# Fitting a nanobody to anaphase-promoting complex subunit 10

The surface this nanobody covers is a patch of beta strands and neighboring loops on anaphase-promoting complex subunit 10 from a sponge (Demospongiae).

Target sequence, possibly a single domain: MQQAEDSGAAPPLEIGSQAVWSLSSSKPGFGIAQLRDDSINTYWQSDGLQPHYVNIQFLMKTETISLYLDYKQDESYTPSKVAVRAGSTFNDLTQIAVVEFTEPEGWIDINVLDKHERPVKAFHFQVVILTNHQNGRDAHIRQVKVFEPKSPDKHEHPATLLPFTSTDYAQILR

Starting nanobody: QVQLVESGGGLVQAGGSLRLSCAASGSGFSEYAMGWYRQAPGKQRELVAAIGAGGKAIYADSVKGRFTLSRDNAKNTVYLQMNSLKPEDTAVYYCNVLSHGSYWGQGTQVTVSS

Structure prediction before any mutation:
Amino acid sequence: MQQAEDSGAAPPLEIGSQAVWSLSSSKPGFGIAQLRDDSINTYWQSDGLQPHYVNIQFLMKTETISLYLDYKQDESYTPSKVAVRAGSTFNDLTQIAVVEFTEPEGWIDINVLDKHERPVKAFHFQVVILTNHQNGRDAHIRQVKVFEPKSPDKHEHPATLLPFTSTDYAQILR
Amino acid sequence: QVQLVESGGGLVQAGGSLRLSCAASGSGFSEYAMGWYRQAPGKQRELVAAIGAGGKAIYADSVKGRFTLSRDNAKNTVYLQMNSLKPEDTAVYYCNVLSHGSYWGQGTQVTVSS
């Protein structure tokens, strides 16, 4: 029975509404509005040169970026490998996470943590689609959400679970 | 491809105001997110303000309430109105296309004297 997580803690706040969003490219009618409309039935579709990416700019710490992917519907448009980059500008982004997916269907959370397992604060986060299933050239992502850290630094929350210990996650960023 | 020209910088006393302009050439301006960055000597370039294609603007905490970013799609221009300037606002200010940022112009110098 697992109840420790949070009877006393609020769920993490989705903070993407506080960001400026932009895309590498989008088919008309399949852009930011669809990516952010809280519907898994709409999607962003790229229509330009690879790599395809989503830029998220704001001034808050971020712990998690979540993507909704659906291989059954999107087939070759479905990302198979994604990087998250962070930095101050487009030109100084560094890769902080890389995740691979096999035929995904649903929400996928990507932890945005530095080498010390702490949430990253950066002005610019970028989700980069490195490869698609079936070598597809254009991509779909149906939703993207961005979550602040669980109540760590700002509140001395007594019931907060300890952060997980450091692991080799920082090694996969390279 | 977009070309960007910044203007409006200068020397101003603390408490004063300046308005920076960034004129863009090329197609697609109304679809781009635009930003202003600044860089003081020896420091990293930092985001000051950004505005999305739909007109939503965000600001760094250090300038919120004092700076206002707006866009005029008919003129392909973004404006940064800077009020209540402080010496710590002294920097070179750069305009950038956030979605496709590889191009940095020469920037415009803002100097705020105490």

Every structure and outcome here is computed, and none has been confirmed by experiment. Residues are numbered sequentially along each chain, without an antibody numbering scheme. Each mutant is compared with the parent sequence, meaning the best design so far, and only improvements are carried forward.

## 1. His100→Phe

What happens when the binder's CDR3 loop trades a polar ring for a nonpolar one?

Prediction: The mutant is predicted to bind worse. His100 hydrogen-bonds to the backbone of target Ser24, which a phenylalanine side chain cannot do. That loss may matter, though the mutant has no reliable pose to inspect.

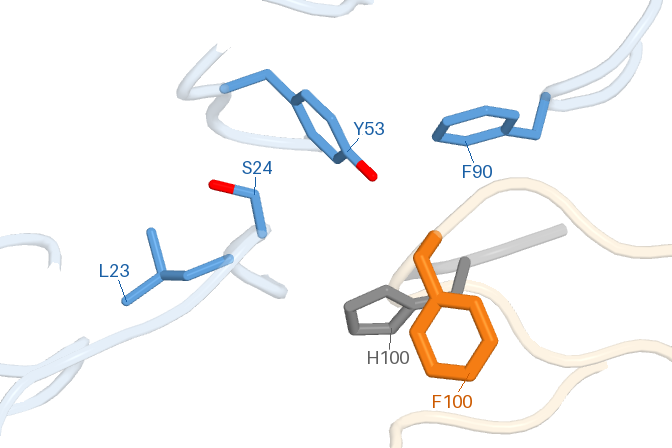
His100→Phe, with the old side chain gray, the new one orange, and target Leu23, Ser24, Tyr53 and Phe90 blue. Here and below, any dashes link polar atoms that lie close in one sampled model; the discussion ignores those that don't recur across predictions.

## 2. Ser102→Ile

Does a larger, hydrophobic side chain suit this CDR3 position?

Prediction: The calculation disfavors it. Ser102 only grazes target Asn91, and the mutant cannot be placed with confidence, so the contacts leave the cause open.

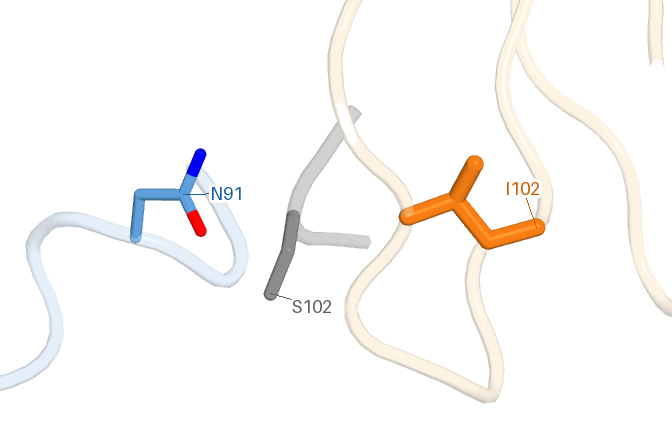
Ser102→Ile beside target Asn91.

## 3. Leu98→Phe + Gly101→Ser

What if two CDR3 residues grow at once?

Prediction: Binding is predicted to be far worse. Leu98 rests against target Gln57, while Gly101 brushes target Phe90 and Asn91. No dependable pose emerges for the mutant. Crowding by the ring or loss of glycine's flexibility could be responsible.

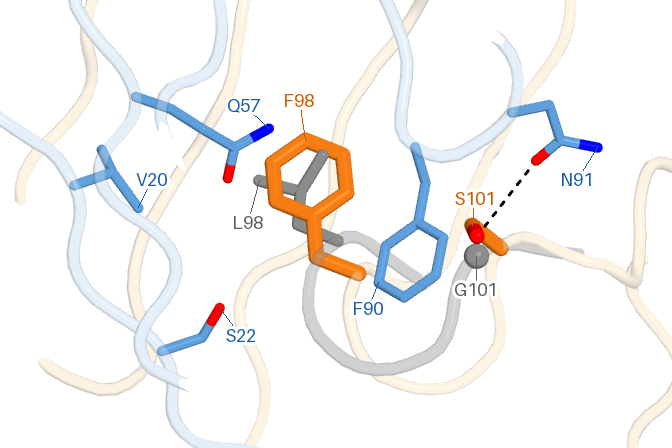
Leu98→Phe + Gly101→Ser with target Val20, Ser22, Gln57, Phe90 and Asn91.

## 4. Ser99→Asp

How does a negative charge fare in CDR3?

Prediction: It is strongly disfavored. The backbone of Ser99 hydrogen-bonds to target Tyr53, and with aspartate the binder's placement becomes uncertain. Partly burying a charge against the target's strands may be costly.

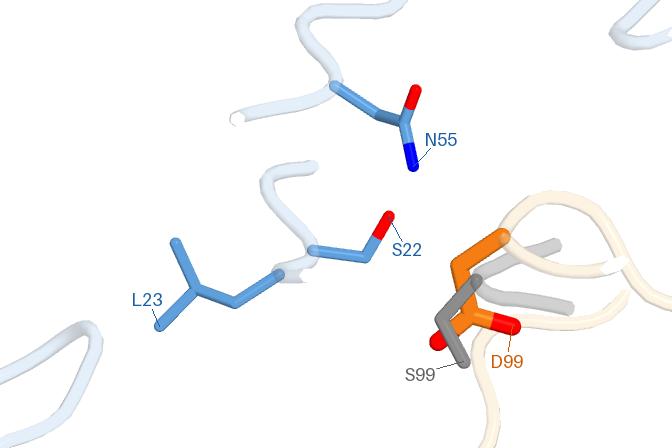
Ser99→Asp near target Ser22, Leu23 and Asn55.

## 5. His100→Ile

Can a branched hydrocarbon stand in for the CDR3 histidine?

Prediction: This mutant is predicted to bind worse, and its pose is unresolved. Like phenylalanine, isoleucine cannot replace the side-chain hydrogen bond to target Ser24, suggesting a shared cause.

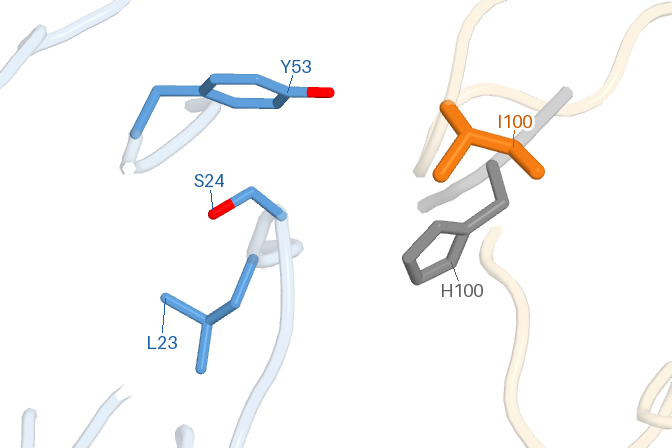
His100→Ile with target Leu23, Ser24 and Tyr53.

## 6. Ala33→Val + Ser99→Thr

What comes of adding branched side chains to CDR1 and CDR3?

Prediction: The calculation strongly disfavors the pair. Ala33 lightly touches target Val20, Trp21 and Ser22, and binder Ser99 bonds through its backbone to target Tyr53. Either branch might disturb the fit, but there is no trustworthy pose to check.

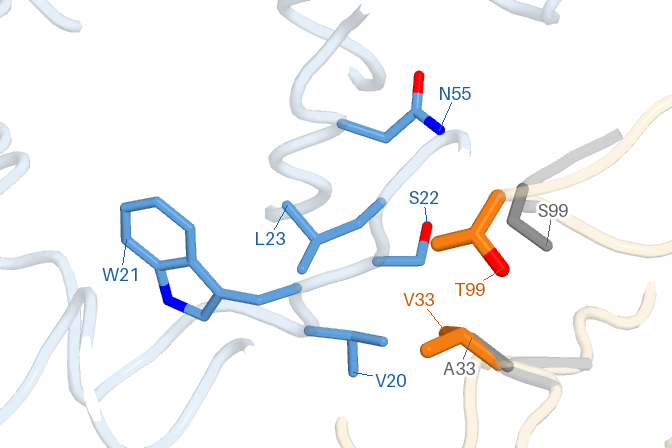
Ala33→Val + Ser99→Thr overlaid on the parent pose, with target Val20, Trp21, Ser22, Leu23 and Asn55.

## 7. Leu98→Tyr + Gly101→Thr

Do two hydroxyl-bearing side chains suit CDR3?

Prediction: The mutant is predicted to bind far worse. It cannot be placed reliably, leaving leucine's packing against target Gln57 and glycine's light contacts without clear replacements. As in mutant 3, one or both positions may lack room.

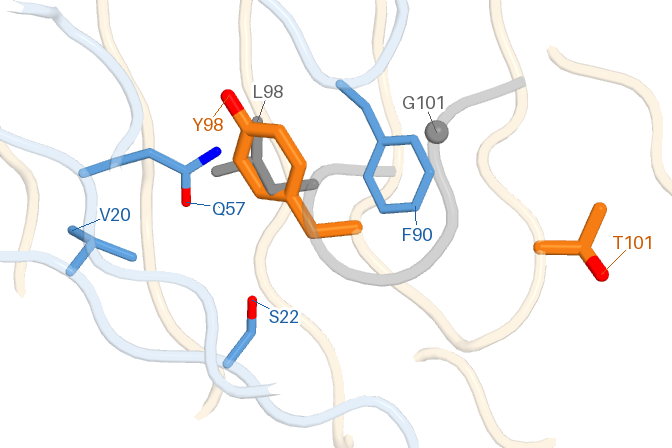
Leu98→Tyr + Gly101→Thr overlaid on the parent pose, with target Val20, Ser22, Gln57 and Phe90.

## 8. Ser99→Trp

What if this small CDR3 residue takes the largest side chain?

Prediction: Binding is predicted to be much worse. Serine's backbone bonds to target Tyr53, whereas the tryptophan mutant finds no settled placement. The ring may be too large to let the loop lie close.

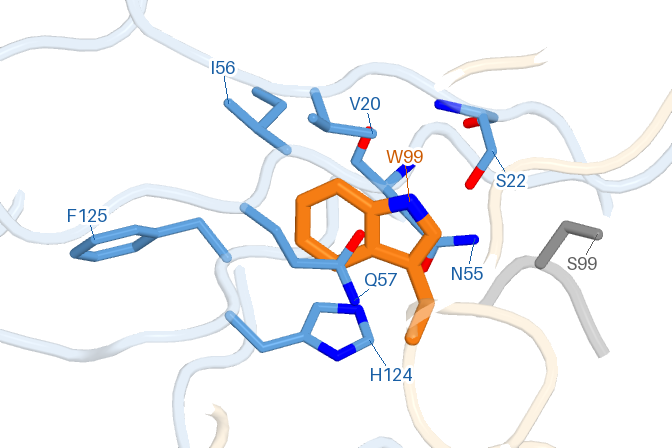
Ser99→Trp overlaid on the parent pose, with target Val20, Ser22, Asn55, Gln57 and His124.

## 9. Ile51→Trp

What does a large aromatic ring do in CDR2?

Prediction: It is strongly disfavored. Ile51 only just reaches target Val20, and tryptophan yields no convincing complex. This position usually points into the nanobody's own fold, so the bulk may distort CDR2.

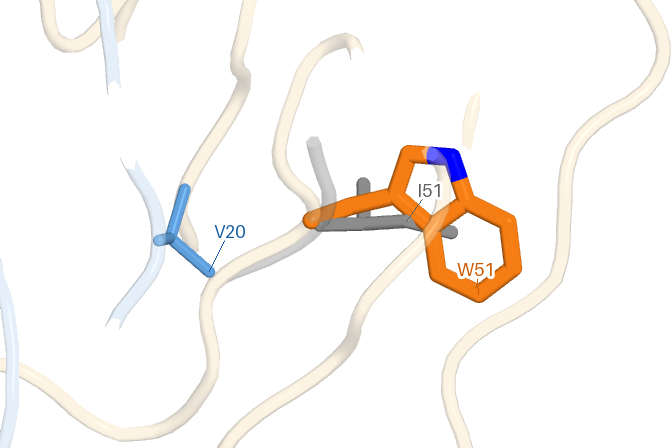
Ile51→Trp overlaid on the parent pose, with target Val20.

## 10. Gly54→Asp

How does a negative charge fare in CDR2?

Prediction: The calculation favors it, and this mutant becomes the parent sequence. Neither glycine nor aspartate touches the target consistently, so contacts do not explain the gain.

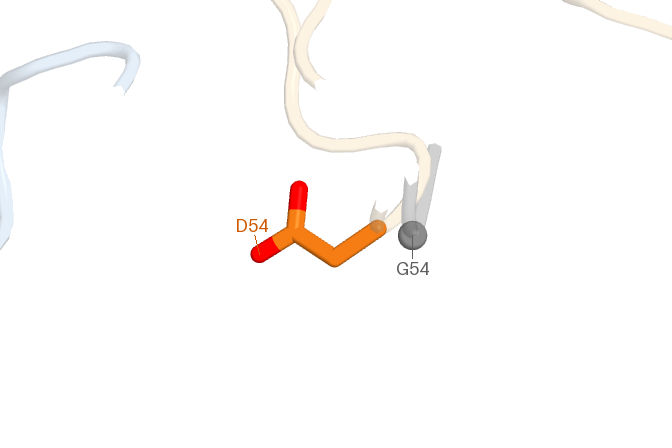
Gly54→Asp, with no target residue close enough to be drawn.

## 11. Lys56→Thr + Gly101→Thr

What follows from placing threonine in both CDR2 and CDR3?

Prediction: The mutant is predicted to bind far worse. Lys56 hydrogen-bonds to the backbone of target Ser17 and leans on Gln18, while binder Gly101 skims target Tyr53 and Phe90. The new pose is uncertain, and either losing lysine's reach or enlarging glycine could contribute.

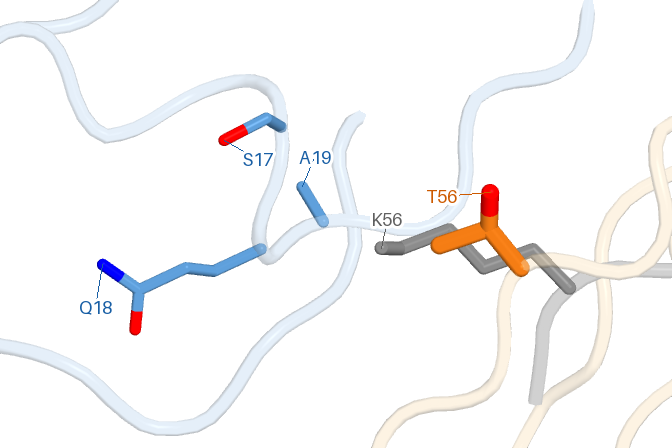
Lys56→Thr with target Ser17, Gln18 and Ala19.

## 12. Glu31→Gln + Lys56→Asn

What if neutral amides replace charges in CDR1 and CDR2?

Prediction: The pair is disfavored. Position 31 has no lasting target contact in either form. Asn56 merely brushes target Ser17, Ala19 and Val20, giving up lysine's hydrogen bond and packing. That is a plausible cause, though the mutations are not tested separately.

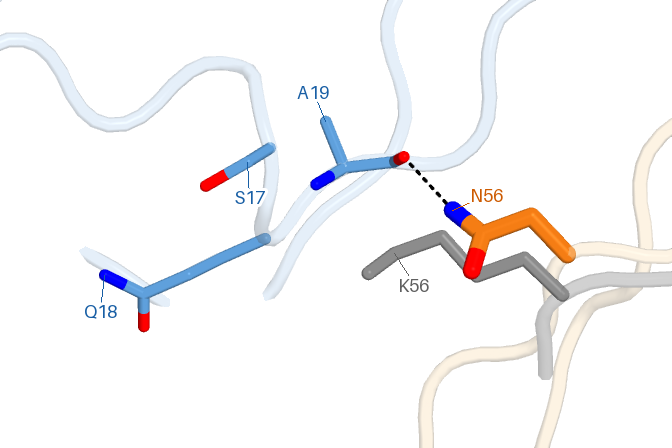
Lys56→Asn with target Ser17, Gln18 and Ala19.

## 13. Ser99→Phe

Does a single aromatic ring suit this CDR3 position?

Prediction: Binding is predicted to be far worse. Phe99 presses against a broad patch including target Val20, Trp21, Gln57 and His124. However, serine's backbone bonds to target Tyr53 and Asn55 disappear, as does the bond from binder His100 to target Ser24. The added packing apparently cannot compensate.

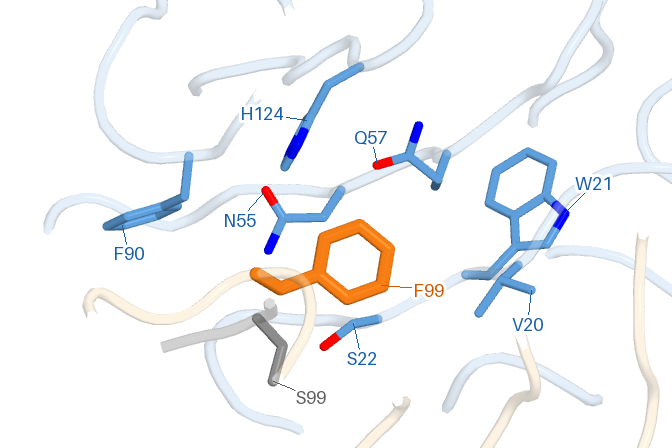
Ser99→Phe with target Val20, Trp21, Ser22, Asn55, Gln57 and His124.

## 14. Ile58→Phe

What happens when a hydrophobic CDR2 contact becomes aromatic?

Prediction: The calculation strongly disfavors it. Ile58 sits against target Val20 and Phe58, while the new ring meets target Ala19 and Val20. Contacts form elsewhere, but binder Lys56 loses its bond to target Ser17, suggesting that the ring shifts CDR2.

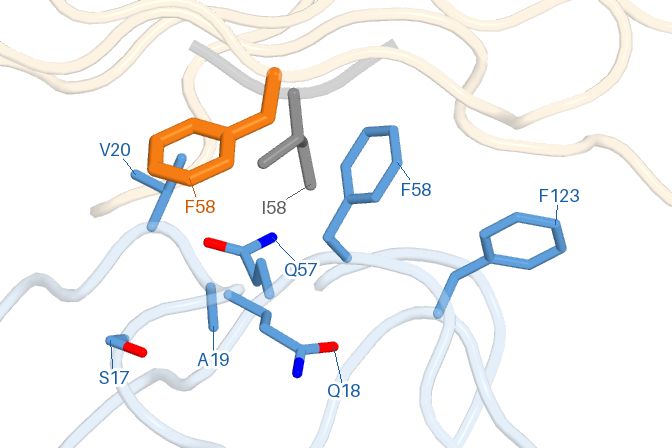
Ile58→Phe with target Ser17, Ala19, Val20, Gln57 and Phe58.

## 15. Ser99→Asn + His100→Phe

How do an amide and a nonpolar ring fare side by side in CDR3?

Prediction: The mutant is predicted to bind better and becomes the parent sequence. Asn99 keeps the backbone bonds to target Tyr53 and Asn55, nestles against Ser22 and hydrogen-bonds to the backbone of Leu23. Binder Leu98 gains backbone bonds to target Ser22 and Asn55.

Phe100 gives up histidine's bonds to target Leu23 and Ser24 and only grazes the surface. Since His100→Phe alone is disfavored in mutant 1, the new bonds may offset its cost, but Ser99→Asn is never tested alone.

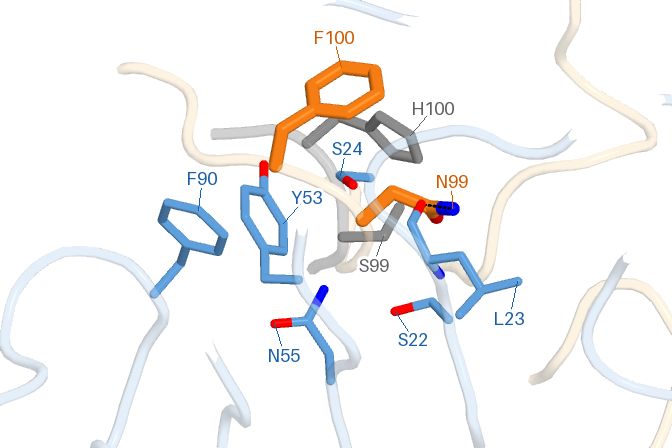
Ser99→Asn + His100→Phe with target Ser22, Leu23, Ser24, Tyr53, Asn55 and Phe90.

## 16. Leu98→Met + Asn99→Asp

What do a flexible side chain and a carboxylate bring to CDR3?

Prediction: The pair is strongly disfavored. Met98 still meets target Gln57, but of the hydrogen bonds from these positions only that to target Tyr53 survives. Binder Trp104 also loses its bond to target Asn91. Aspartate lacks asparagine's side-chain donor, which may matter, although methionine could share the responsibility.

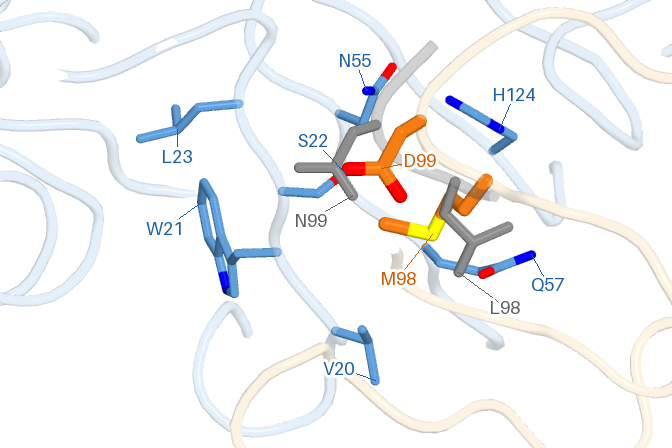
Leu98→Met + Asn99→Asp with target Ser22, Leu23, Asn55 and Gln57.

## What the predictions favor

The best design carries Gly54→Asp + Ser99→Asn + His100→Phe. It is predicted to bind far better than the starting nanobody, with moderate confidence in the modelled interface.

Final nanobody: QVQLVESGGGLVQAGGSLRLSCAASGSGFSEYAMGWYRQAPGKQRELVAAIGADGKAIYADSVKGRFTLSRDNAKNTVYLQMNSLKPEDTAVYYCNVLNFGSYWGQGTQVTVSS

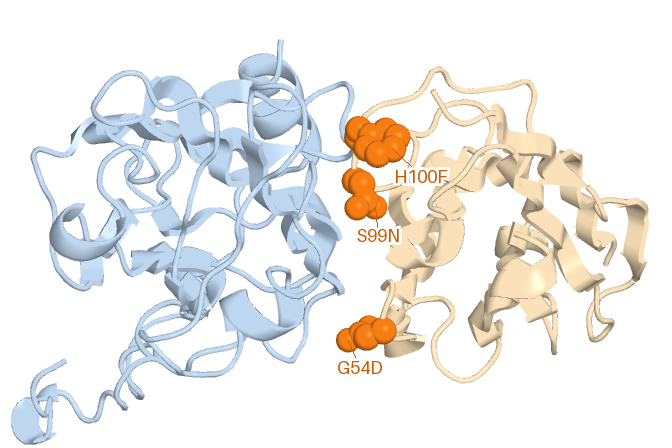
The final complex, with the target pale blue, the binder pale orange, and the side chains of Asp54, Asn99 and Phe100 as orange spheres.

The predictions favor a CDR3 that hydrogen-bonds closely along the target's strands, with binder Leu98 and Asn99 engaging target Ser22, Leu23, Tyr53 and Asn55. Position 99 does best with a compact, neutral, polar side chain. In CDR2, Ala50 and Ile58 supply aliphatic packing against target Val20, the long Lys56 reaches target Ser17, and Asp54 is favored without steady contact. Framework Tyr37 and Trp104 cover target Thr89, Trp104 bonds to target Asn91, and binder Leu47 meets target Phe123.

The calculation argues against aromatic rings at binder positions 51, 58 and 99, aspartate at 99, isoleucine at 102, and a nonpolar replacement for His100 on its own. Mutants that replace Lys56, Leu98 or Gly101 are also disfavored, though always as pairs of mutations. On this surface, preserving backbone hydrogen bonds appears more useful than adding bulk.